# Side-chain choices for an antibody Fv against a DUF1653 protein

The site on this DUF1653 domain-containing protein from Alphaproteobacteria poses a mixed chemical problem. Its strands expose aromatic rings beside arginines, and its loops add charges of both signs. A binder must cover the nonpolar surfaces while leaving charged groups with either water or a partner.

All structures and binding effects described here were predicted by computation, not measured.

Target sequence: MGIEGRFLDRFHRLPNGYCLGRYQGRRWGVTKKAAKDERRFWLYAEELGGSDFVSLNLYRGSQGRFYLRPCEMAEAKVRRFVLGFHPEPHRIS

Starting Fv: VH: QVQLVQSGAEVKKPGASVKVSCKAFGYTFTKHAIHWVRQAPGQGLEWVGWIKPKNGKTNYAQKFQGRVTMTRDTSISTAYMELSRLRSDDTAVYYCARKSDEGSALDIWGQGTMVTVSS VL: DIQMTQSPSSVSASVGDRVTIACRASESIENLVNWYQQRPGKAPQLLIYAAEFLESGVPSRFSGSGSGTDFTLTINSLQPEDFATYYCQQNNSDPWTFGGGTKLEIK

The predicted pose of the binder on its target:
Amino acid sequence: MGIEGRFLDRFHRLPNGYCLGRYQGRRWGVTKKAAKDERRFWLYAEELGGSDFVSLNLYRGSQGRFYLRPCEMAEAKVRRFVLGFHPEPHRIS
Amino acid sequence: QVQLVQSGAEVKKPGASVKVSCKAFGYTFTKHAIHWVRQAPGQGLEWVGWIKPKNGKTNYAQKFQGRVTMTRDTSISTAYMELSRLRSDDTAVYYCARKSDEGSALDIWGQGTMVTVSS
Amino acid sequence: DIQMTQSPSSVSASVGDRVTIACRASESIENLVNWYQQRPGKAPQLLIYAAEFLESGVPSRFSGSGSGTDFTLTINSLQPEDFATYYCQQNNSDPWTFGGGTKLEIK
């Protein structure tokens, strides 16, 4: 599975709505939204207790190809986040 | 009811500066970048740059680097664009516009501010 | 910088016509094209984002297509309120750039 396939797999496994987890040893809150047509996706993540954040759109075109659009930040930053974020099923205190 | 309301028209002499304001209503100001776009009379649209209100970071088109400054005041949900060392070819309508979250496009535009630079 | 070349620069059409406006990017921009309508004396309004998705409230007679370098906006069954100037715009990279515009006039 290539980088694109691994990215999409991890992205689509994130729950819709808000979840907590860890990225690079820090706590993060992540919101993922998906439109009802399952062709438009948005992710916003912010570092808890810090000032860092990640924002992106993901589109599925009519031919099934996915297009990633980072929001005013480097594509590498958003890819590293999605590939490295670990959702946690329990609260972290 | 989501809207951006800009300050009024300005007439300036060459060499002066202008500061245009853009007040946001009906949405969380800090969650959307604000872009500035200008349009000279009878011409097309030209991108000036953006500001992220949450942290104040900016990016400007190279053409304006060194002459434009974008700022914001989050306490009054207002963005500003200041253009210095005005020339006659800076005469244009200046728009602020909000970047959409889910579309990565300019979904809400201010009414525009006419800036006229004449001797 | 990515150049967006829009054609035609103007078109005359009648109510009920089908109109197609083209936009070509100087390099591949995937699907990262937006389309705006600007009526005389008004601010632009978003019609289409990411090449093919209609903004909320935009009539279904508007459609967009394309990927890579070649994009189109189509208006099916032109209405009187559609006479305006149309701009494509890429958001693949800063600086964001617009096409030169297409003025749609009533015949």

Binder residues are labelled heavy or light and numbered sequentially along each chain, not by an antibody scheme. Each variant was compared with the baseline, the best design up to that point.

## 1. Light p.Phe53Tyr

With light p.Phe53Tyr in CDR-L2, predicted affinity fell sharply. The phenylalanine had packed against target Arg39, Arg40 and Tyr59, whereas the tyrosine could not be placed reliably. An added hydroxyl may have been hard to fit or hydrate there, but no dependable structure showed the cause. The starting design remained the baseline.

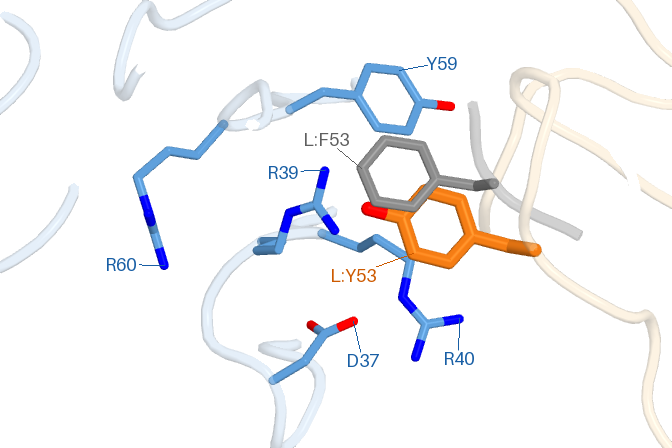
Light p.Phe53Tyr, with the old side chain in gray, the new one in orange and target residues, including Arg39, Arg40 and Tyr59, in blue. Dashes in these pictures mark polar contacts in a single prediction; the text counts only contacts that most of the models share.

## 2. Light p.Asn91Phe

The CDR-L3 edit light p.Asn91Phe was disfavored by the calculation and was dropped. The asparagine had made a backbone hydrogen bond to target Arg69. Such a bond can in principle survive a change of side chain, but the variant's geometry was too uncertain to explain the loss.

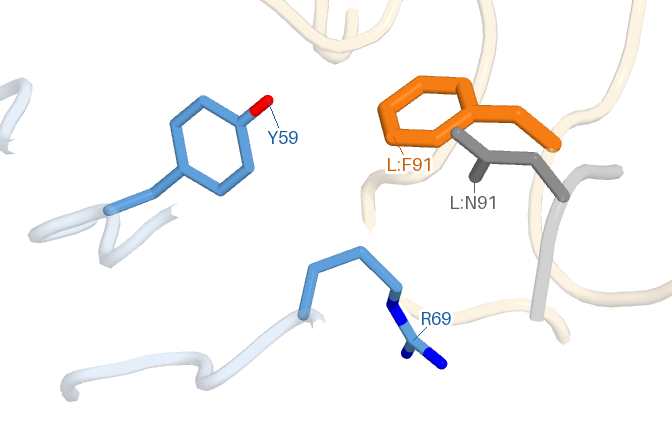
Light p.Asn91Phe beside target Tyr59 and Arg69.

## 3. Heavy p.Gly103Ser + light p.Asn91Phe

Heavy p.Gly103Ser + light p.Asn91Phe left predicted affinity about level. In CDR-H3, heavy Gly103 had only grazed target Asn57 and Tyr59, while the serine made a backbone hydrogen bond to Tyr59. Light Phe91 kept the backbone bond to target Arg69 and also packed against it. Since the light edit alone had been disfavored, the serine appeared to offset its cost. Neither edit was kept.

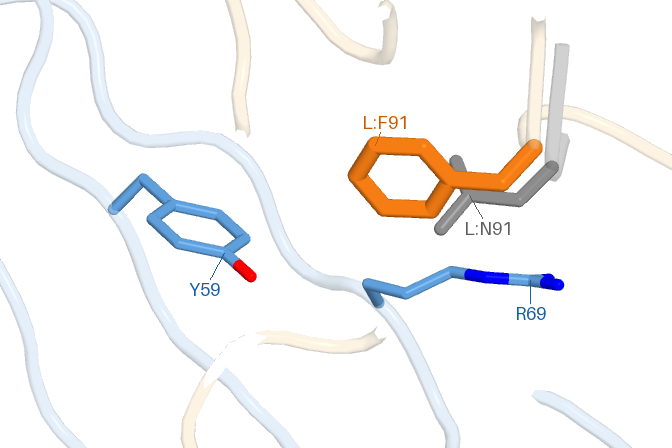
The light p.Asn91Phe edit of this pair, with target Tyr59 and Arg69.

## 4. Heavy p.Ala33Gly + p.Lys99Thr

Predicted affinity was lower for heavy p.Ala33Gly + p.Lys99Thr, and the baseline stood. Heavy Ala33 in CDR-H1 had brushed target Glu72, and heavy Lys99 in CDR-H3 had rested against it. Neither replacement was modelled with confidence. Removing bulk and a positive charge beside the glutamate was a plausible cost, but the two edits could not be separated.

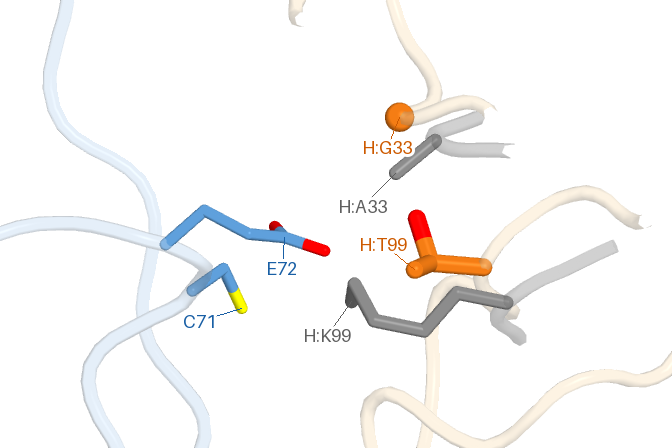
Heavy p.Ala33Gly + p.Lys99Thr near target Cys71 and Glu72.

## 5. Light p.Leu32Phe

Light p.Leu32Phe in CDR-L1 raised predicted affinity. The leucine had packed only against target Arg69; the phenylalanine kept that contact and added Tyr59 and Tyr67. A nonpolar side chain with more reach probably covered tyrosine surface that the shorter, branched leucine had missed. This variant became the baseline.

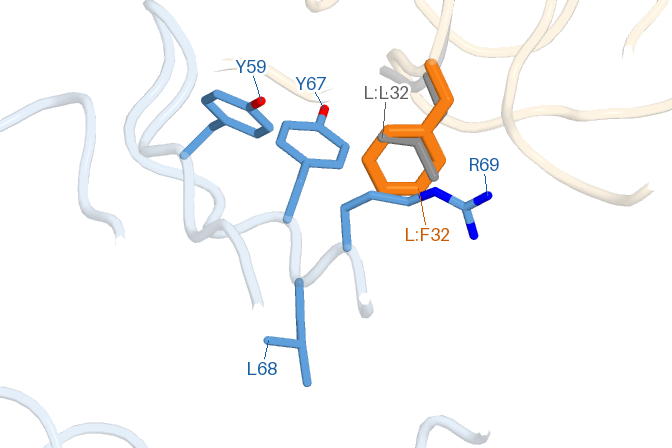
Light p.Leu32Phe among target Tyr59, Tyr67, Leu68 and Arg69.

## 6. Light p.Asn31Ile

With light p.Asn31Ile, next door in CDR-L1, predicted affinity rose substantially. The asparagine had lain against target Tyr67 alone, while the isoleucine spanned Tyr59 and Tyr67. Hydrocarbon likely suited these rings better than an amide, which is costly to strip of water. Elsewhere, heavy Lys54 gained a hydrogen bond to target Tyr44. The edit was carried forward.

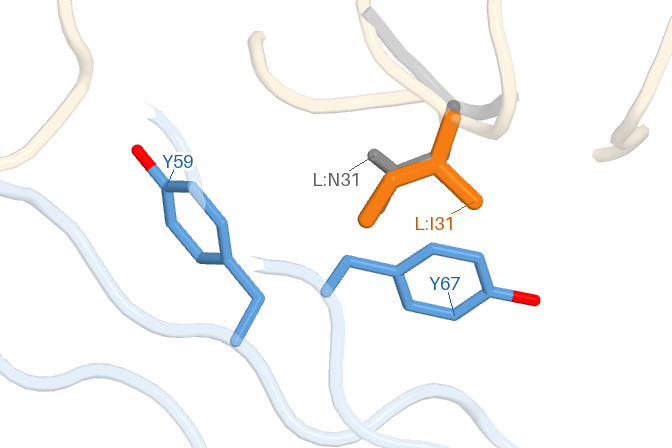
Light p.Asn31Ile with target Tyr59 and Tyr67.

## 7. Light p.Glu52Gln + p.Asn91Tyr

Light p.Glu52Gln + p.Asn91Tyr was expected to hurt binding and was not retained. In CDR-L2, the salt bridge from light Glu52 to target Arg39 became a hydrogen bond from a neutral amide. Light Tyr91 preserved the backbone bond to target Arg69 and added packing, but heavy Gly103 lost a backbone bond to target Tyr59 present in this baseline. Either the missing charge or the bulky ring could have been responsible.

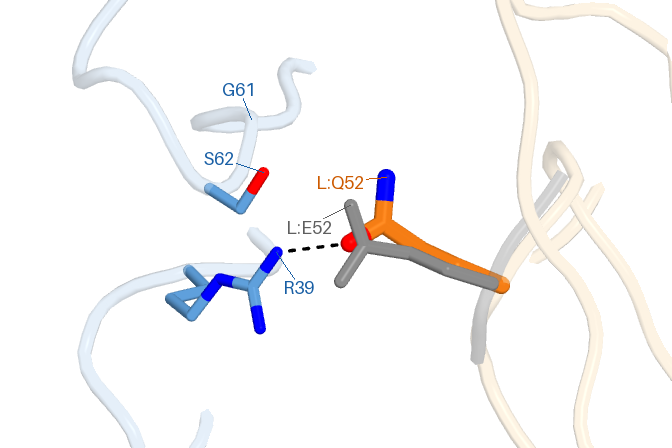
Light p.Glu52Gln near target Arg39, Gly61 and Ser62.

## 8. Light p.Ile31Val + p.Phe53Val

The calculation strongly disfavored light p.Ile31Val + p.Phe53Val. Light Val31 still met target Tyr67 but no longer Tyr59, and light Val53 kept target Arg40 while losing Arg39 and Tyr59. Both smaller side chains thus withdrew from the same tyrosine, suggesting that covering it mattered, though each edit's share was unknown. Both were discarded.

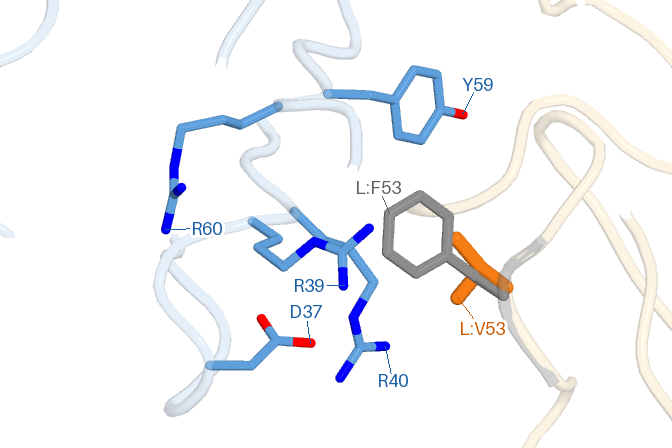
Light p.Phe53Val with target Arg39, Arg40 and Tyr59.

## 9. Heavy p.Asp101Ile

Predicted affinity hardly moved with heavy p.Asp101Ile in CDR-H3. Aspartate and isoleucine both packed against target Trp42 and made a backbone hydrogen bond to Asn57, and neighbouring heavy Glu102 gained contact with that tryptophan. The position seemed to depend more on its backbone than on its charge. The baseline was unchanged.

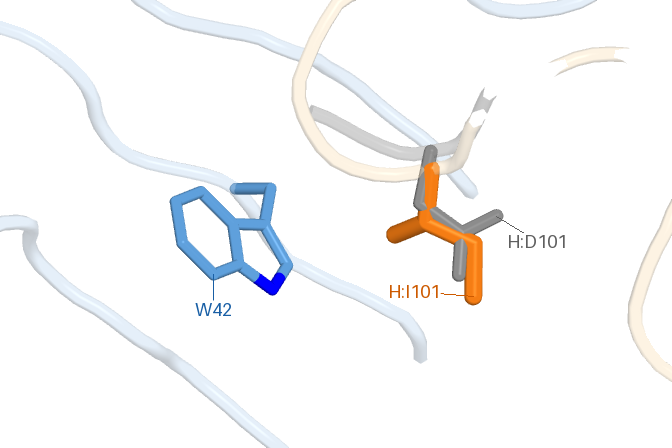
Heavy p.Asp101Ile beside target Trp42.

## 10. Heavy p.His35Tyr

Heavy p.His35Tyr in CDR-H1 was neither favored nor disfavored by the calculation. The histidine, hydrogen-bonded to target Glu72 in the starting design, made only marginal contact in this baseline. Tyrosine formed a hydrogen bond to that glutamate, perhaps merely replacing one from water. The edit was set aside.

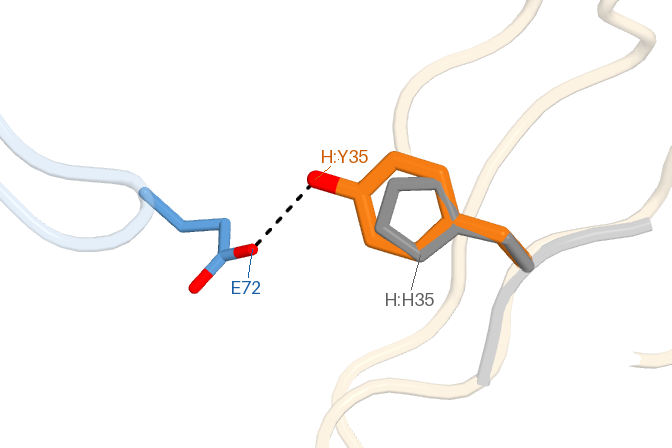
Heavy p.His35Tyr beside target Glu72.

## 11. Heavy p.Lys52Ala + p.Asp101Ile

Heavy p.Lys52Ala + p.Asp101Ile was expected to help binding, and both edits entered the baseline. In CDR-H2, heavy Lys52 had packed against target Glu72 and hydrogen-bonded to its backbone; the alanine sat against target Phe53 instead. Heavy Ile101 kept the contacts with target Trp42 and Asn57.

Heavy Lys31, Ala33 and Lys54 gained packing against target Tyr44, Glu72 and Ser51, respectively, although Lys54 lost its bond to Tyr44. The isoleucine alone had changed little, which pointed to the alanine or to the combination. Removing the long lysine may have let the heavy loops settle closer.

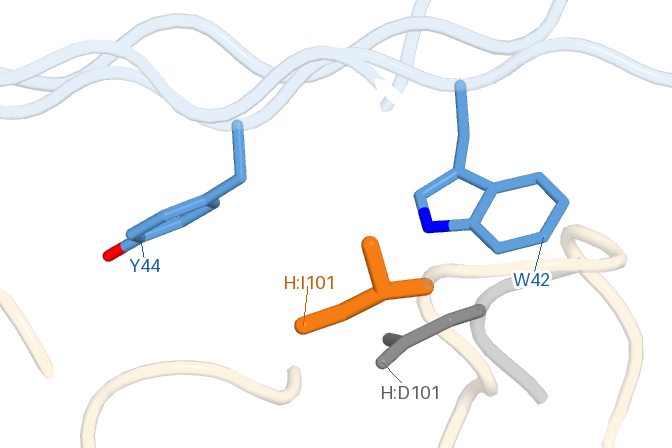
The heavy p.Asp101Ile edit of this pair, with target Trp42 and Tyr44.

## 12. Light p.Asn92Tyr

For light p.Asn92Tyr in CDR-L3, predicted affinity was essentially the same. Both residues made a backbone hydrogen bond to target Arg69, and the ring added no contact, so the side chain apparently contributed little. The asparagine stayed.

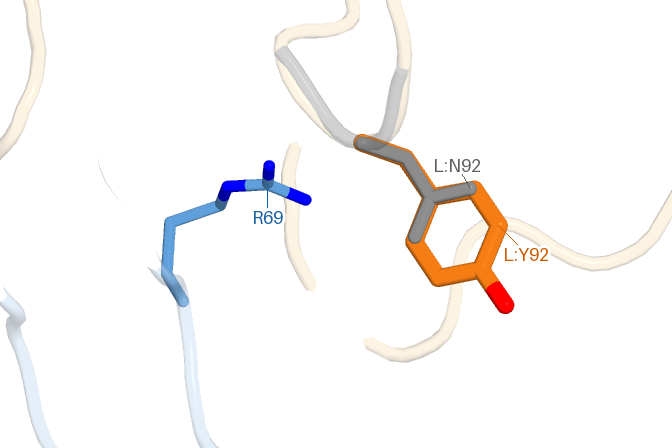
Light p.Asn92Tyr near target Arg69.

## 13. Heavy p.Thr30Ile + p.Ala33Arg

The CDR-H1 pair heavy p.Thr30Ile + p.Ala33Arg gave far lower predicted affinity and was rejected. Heavy Thr30 had skimmed target Tyr44, and the isoleucine found no stable contact. Heavy Arg33 kept the packing against target Glu72 and added a salt bridge.

However, heavy Lys31, Ala52 and Lys54 lost their packing against target Tyr44, Phe53 and Ser51, respectively, while Lys54 regained its bond to Tyr44. This reversed much of the rearrangement in variant 11. The large arginine may have pushed the loops outward, though neither edit was tested alone.

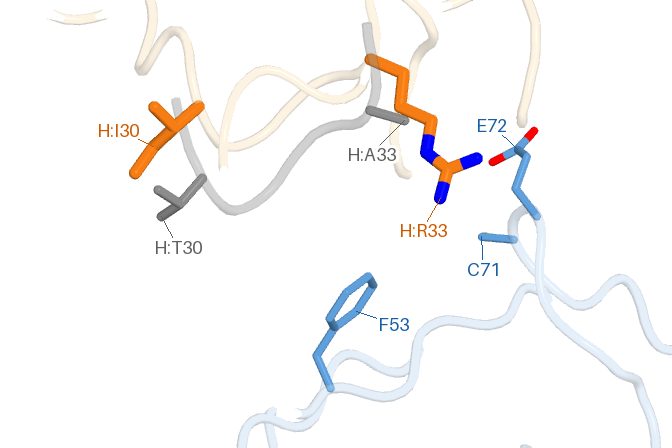
Heavy p.Thr30Ile + p.Ala33Arg with target Phe53, Cys71 and Glu72.

## 14. Heavy p.Lys99Ala

Predicted affinity fell with heavy p.Lys99Ala in CDR-H3. In this baseline the lysine packed against target Cys71 and Glu72 and formed a salt bridge with the latter, which alanine scarcely reached. Heavy His35 gained a hydrogen bond to that glutamate, but three other contacts disappeared: heavy Asn55 with target Phe53, heavy Glu102 with target Asn57, and light Phe32 with target Leu68. Both length and charge probably mattered, and the lysine was kept.

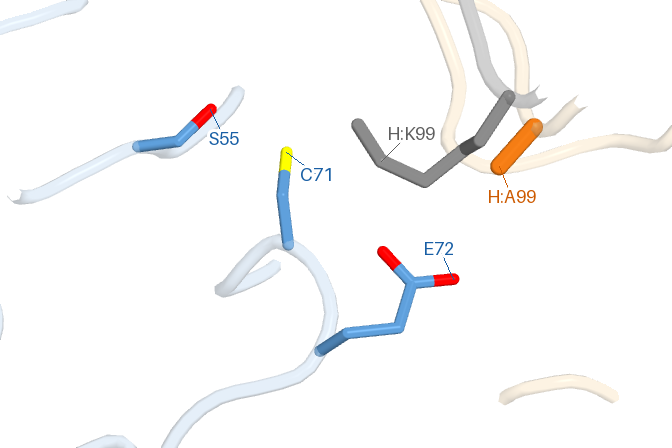
Heavy p.Lys99Ala near target Ser55, Cys71 and Glu72.

## 15. Heavy p.Ile101Thr

Heavy p.Ile101Thr in CDR-H3 made no appreciable difference to predicted affinity. Threonine gave up the packing against target Trp42 but held the backbone hydrogen bond to Asn57. Together with variant 9, this suggested a position tolerant of charged, nonpolar and polar side chains. Isoleucine remained in the baseline.

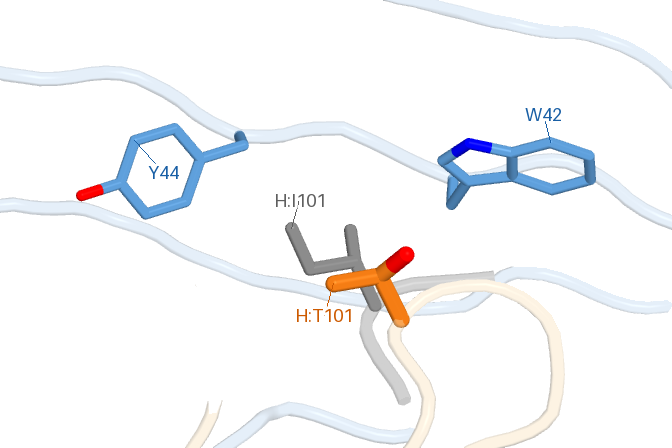
Heavy p.Ile101Thr with target Trp42 and Tyr44.

## 16. Light p.Phe32Met

With light p.Phe32Met in CDR-L1, predicted affinity held roughly steady. Methionine reached target Tyr59, Tyr67 and Arg69, missing only the Leu68 contact that phenylalanine made in this baseline. Nonpolar reach therefore seemed more important than an aromatic ring. The edit was not adopted.

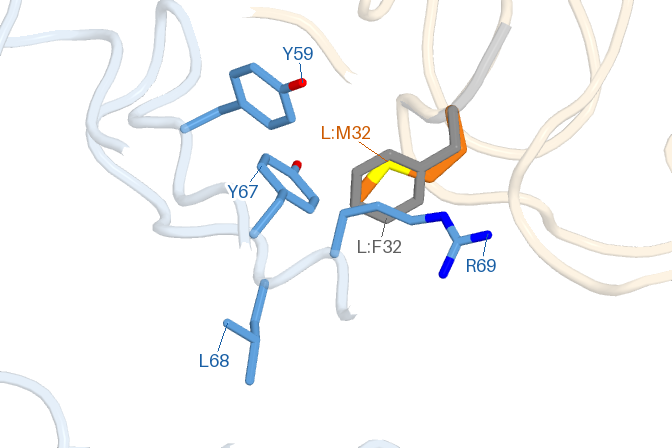
Light p.Phe32Met among target Tyr59, Tyr67, Leu68 and Arg69.

## The resulting design

Variant 11 was the best overall, with predicted affinity far higher than that of the start and a confidently modelled interface. It carried light p.Asn31Ile + p.Leu32Phe and heavy p.Lys52Ala + p.Asp101Ile.

Final Fv: VH: QVQLVQSGAEVKKPGASVKVSCKAFGYTFTKHAIHWVRQAPGQGLEWVGWIAPKNGKTNYAQKFQGRVTMTRDTSISTAYMELSRLRSDDTAVYYCARKSIEGSALDIWGQGTMVTVSS VL: DIQMTQSPSSVSASVGDRVTIACRASESIEIFVNWYQQRPGKAPQLLIYAAEFLESGVPSRFSGSGSGTDFTLTINSLQPEDFATYYCQQNNSDPWTFGGGTKLEIK

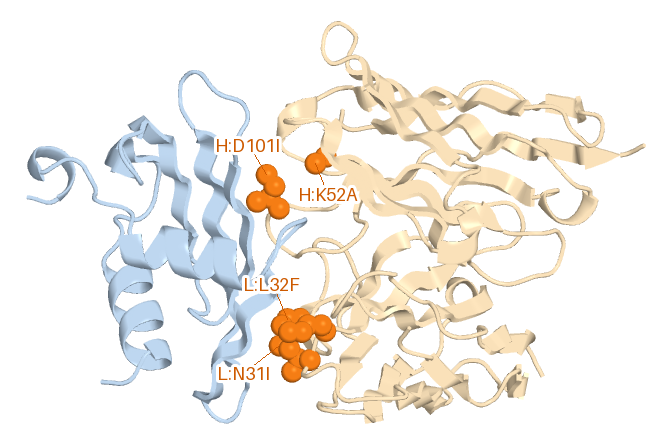
The whole final complex, with the target in pale blue, the binder in pale orange and side chains that differ from the start as orange spheres.

## What this target wants from a binder

The predictions chiefly favored nonpolar cover over target Tyr59 and Tyr67: isoleucine at light 31, phenylalanine or methionine at light 32, and phenylalanine at light 53, which lay against target Arg39, Arg40 and Tyr59.

Around target Glu72, they favored a long, positive lysine at heavy 99, with small residues at heavy 33 and 52. They also favored an acid at light 52, opposite target Arg39. The evidence for those last three positions came only from paired edits. Heavy 101 and light 92 made backbone hydrogen bonds and tolerated the side chains tried.

The calculation argued against tyrosine at light 53, phenylalanine alone at light 91, shortening heavy Lys99, and shrinking light 31 and 53 together. New polar contacts to target Glu72 were not enough in themselves: a hydrogen bond brought no predicted gain, and the variant that added a salt bridge while losing nearby packing was strongly disfavored.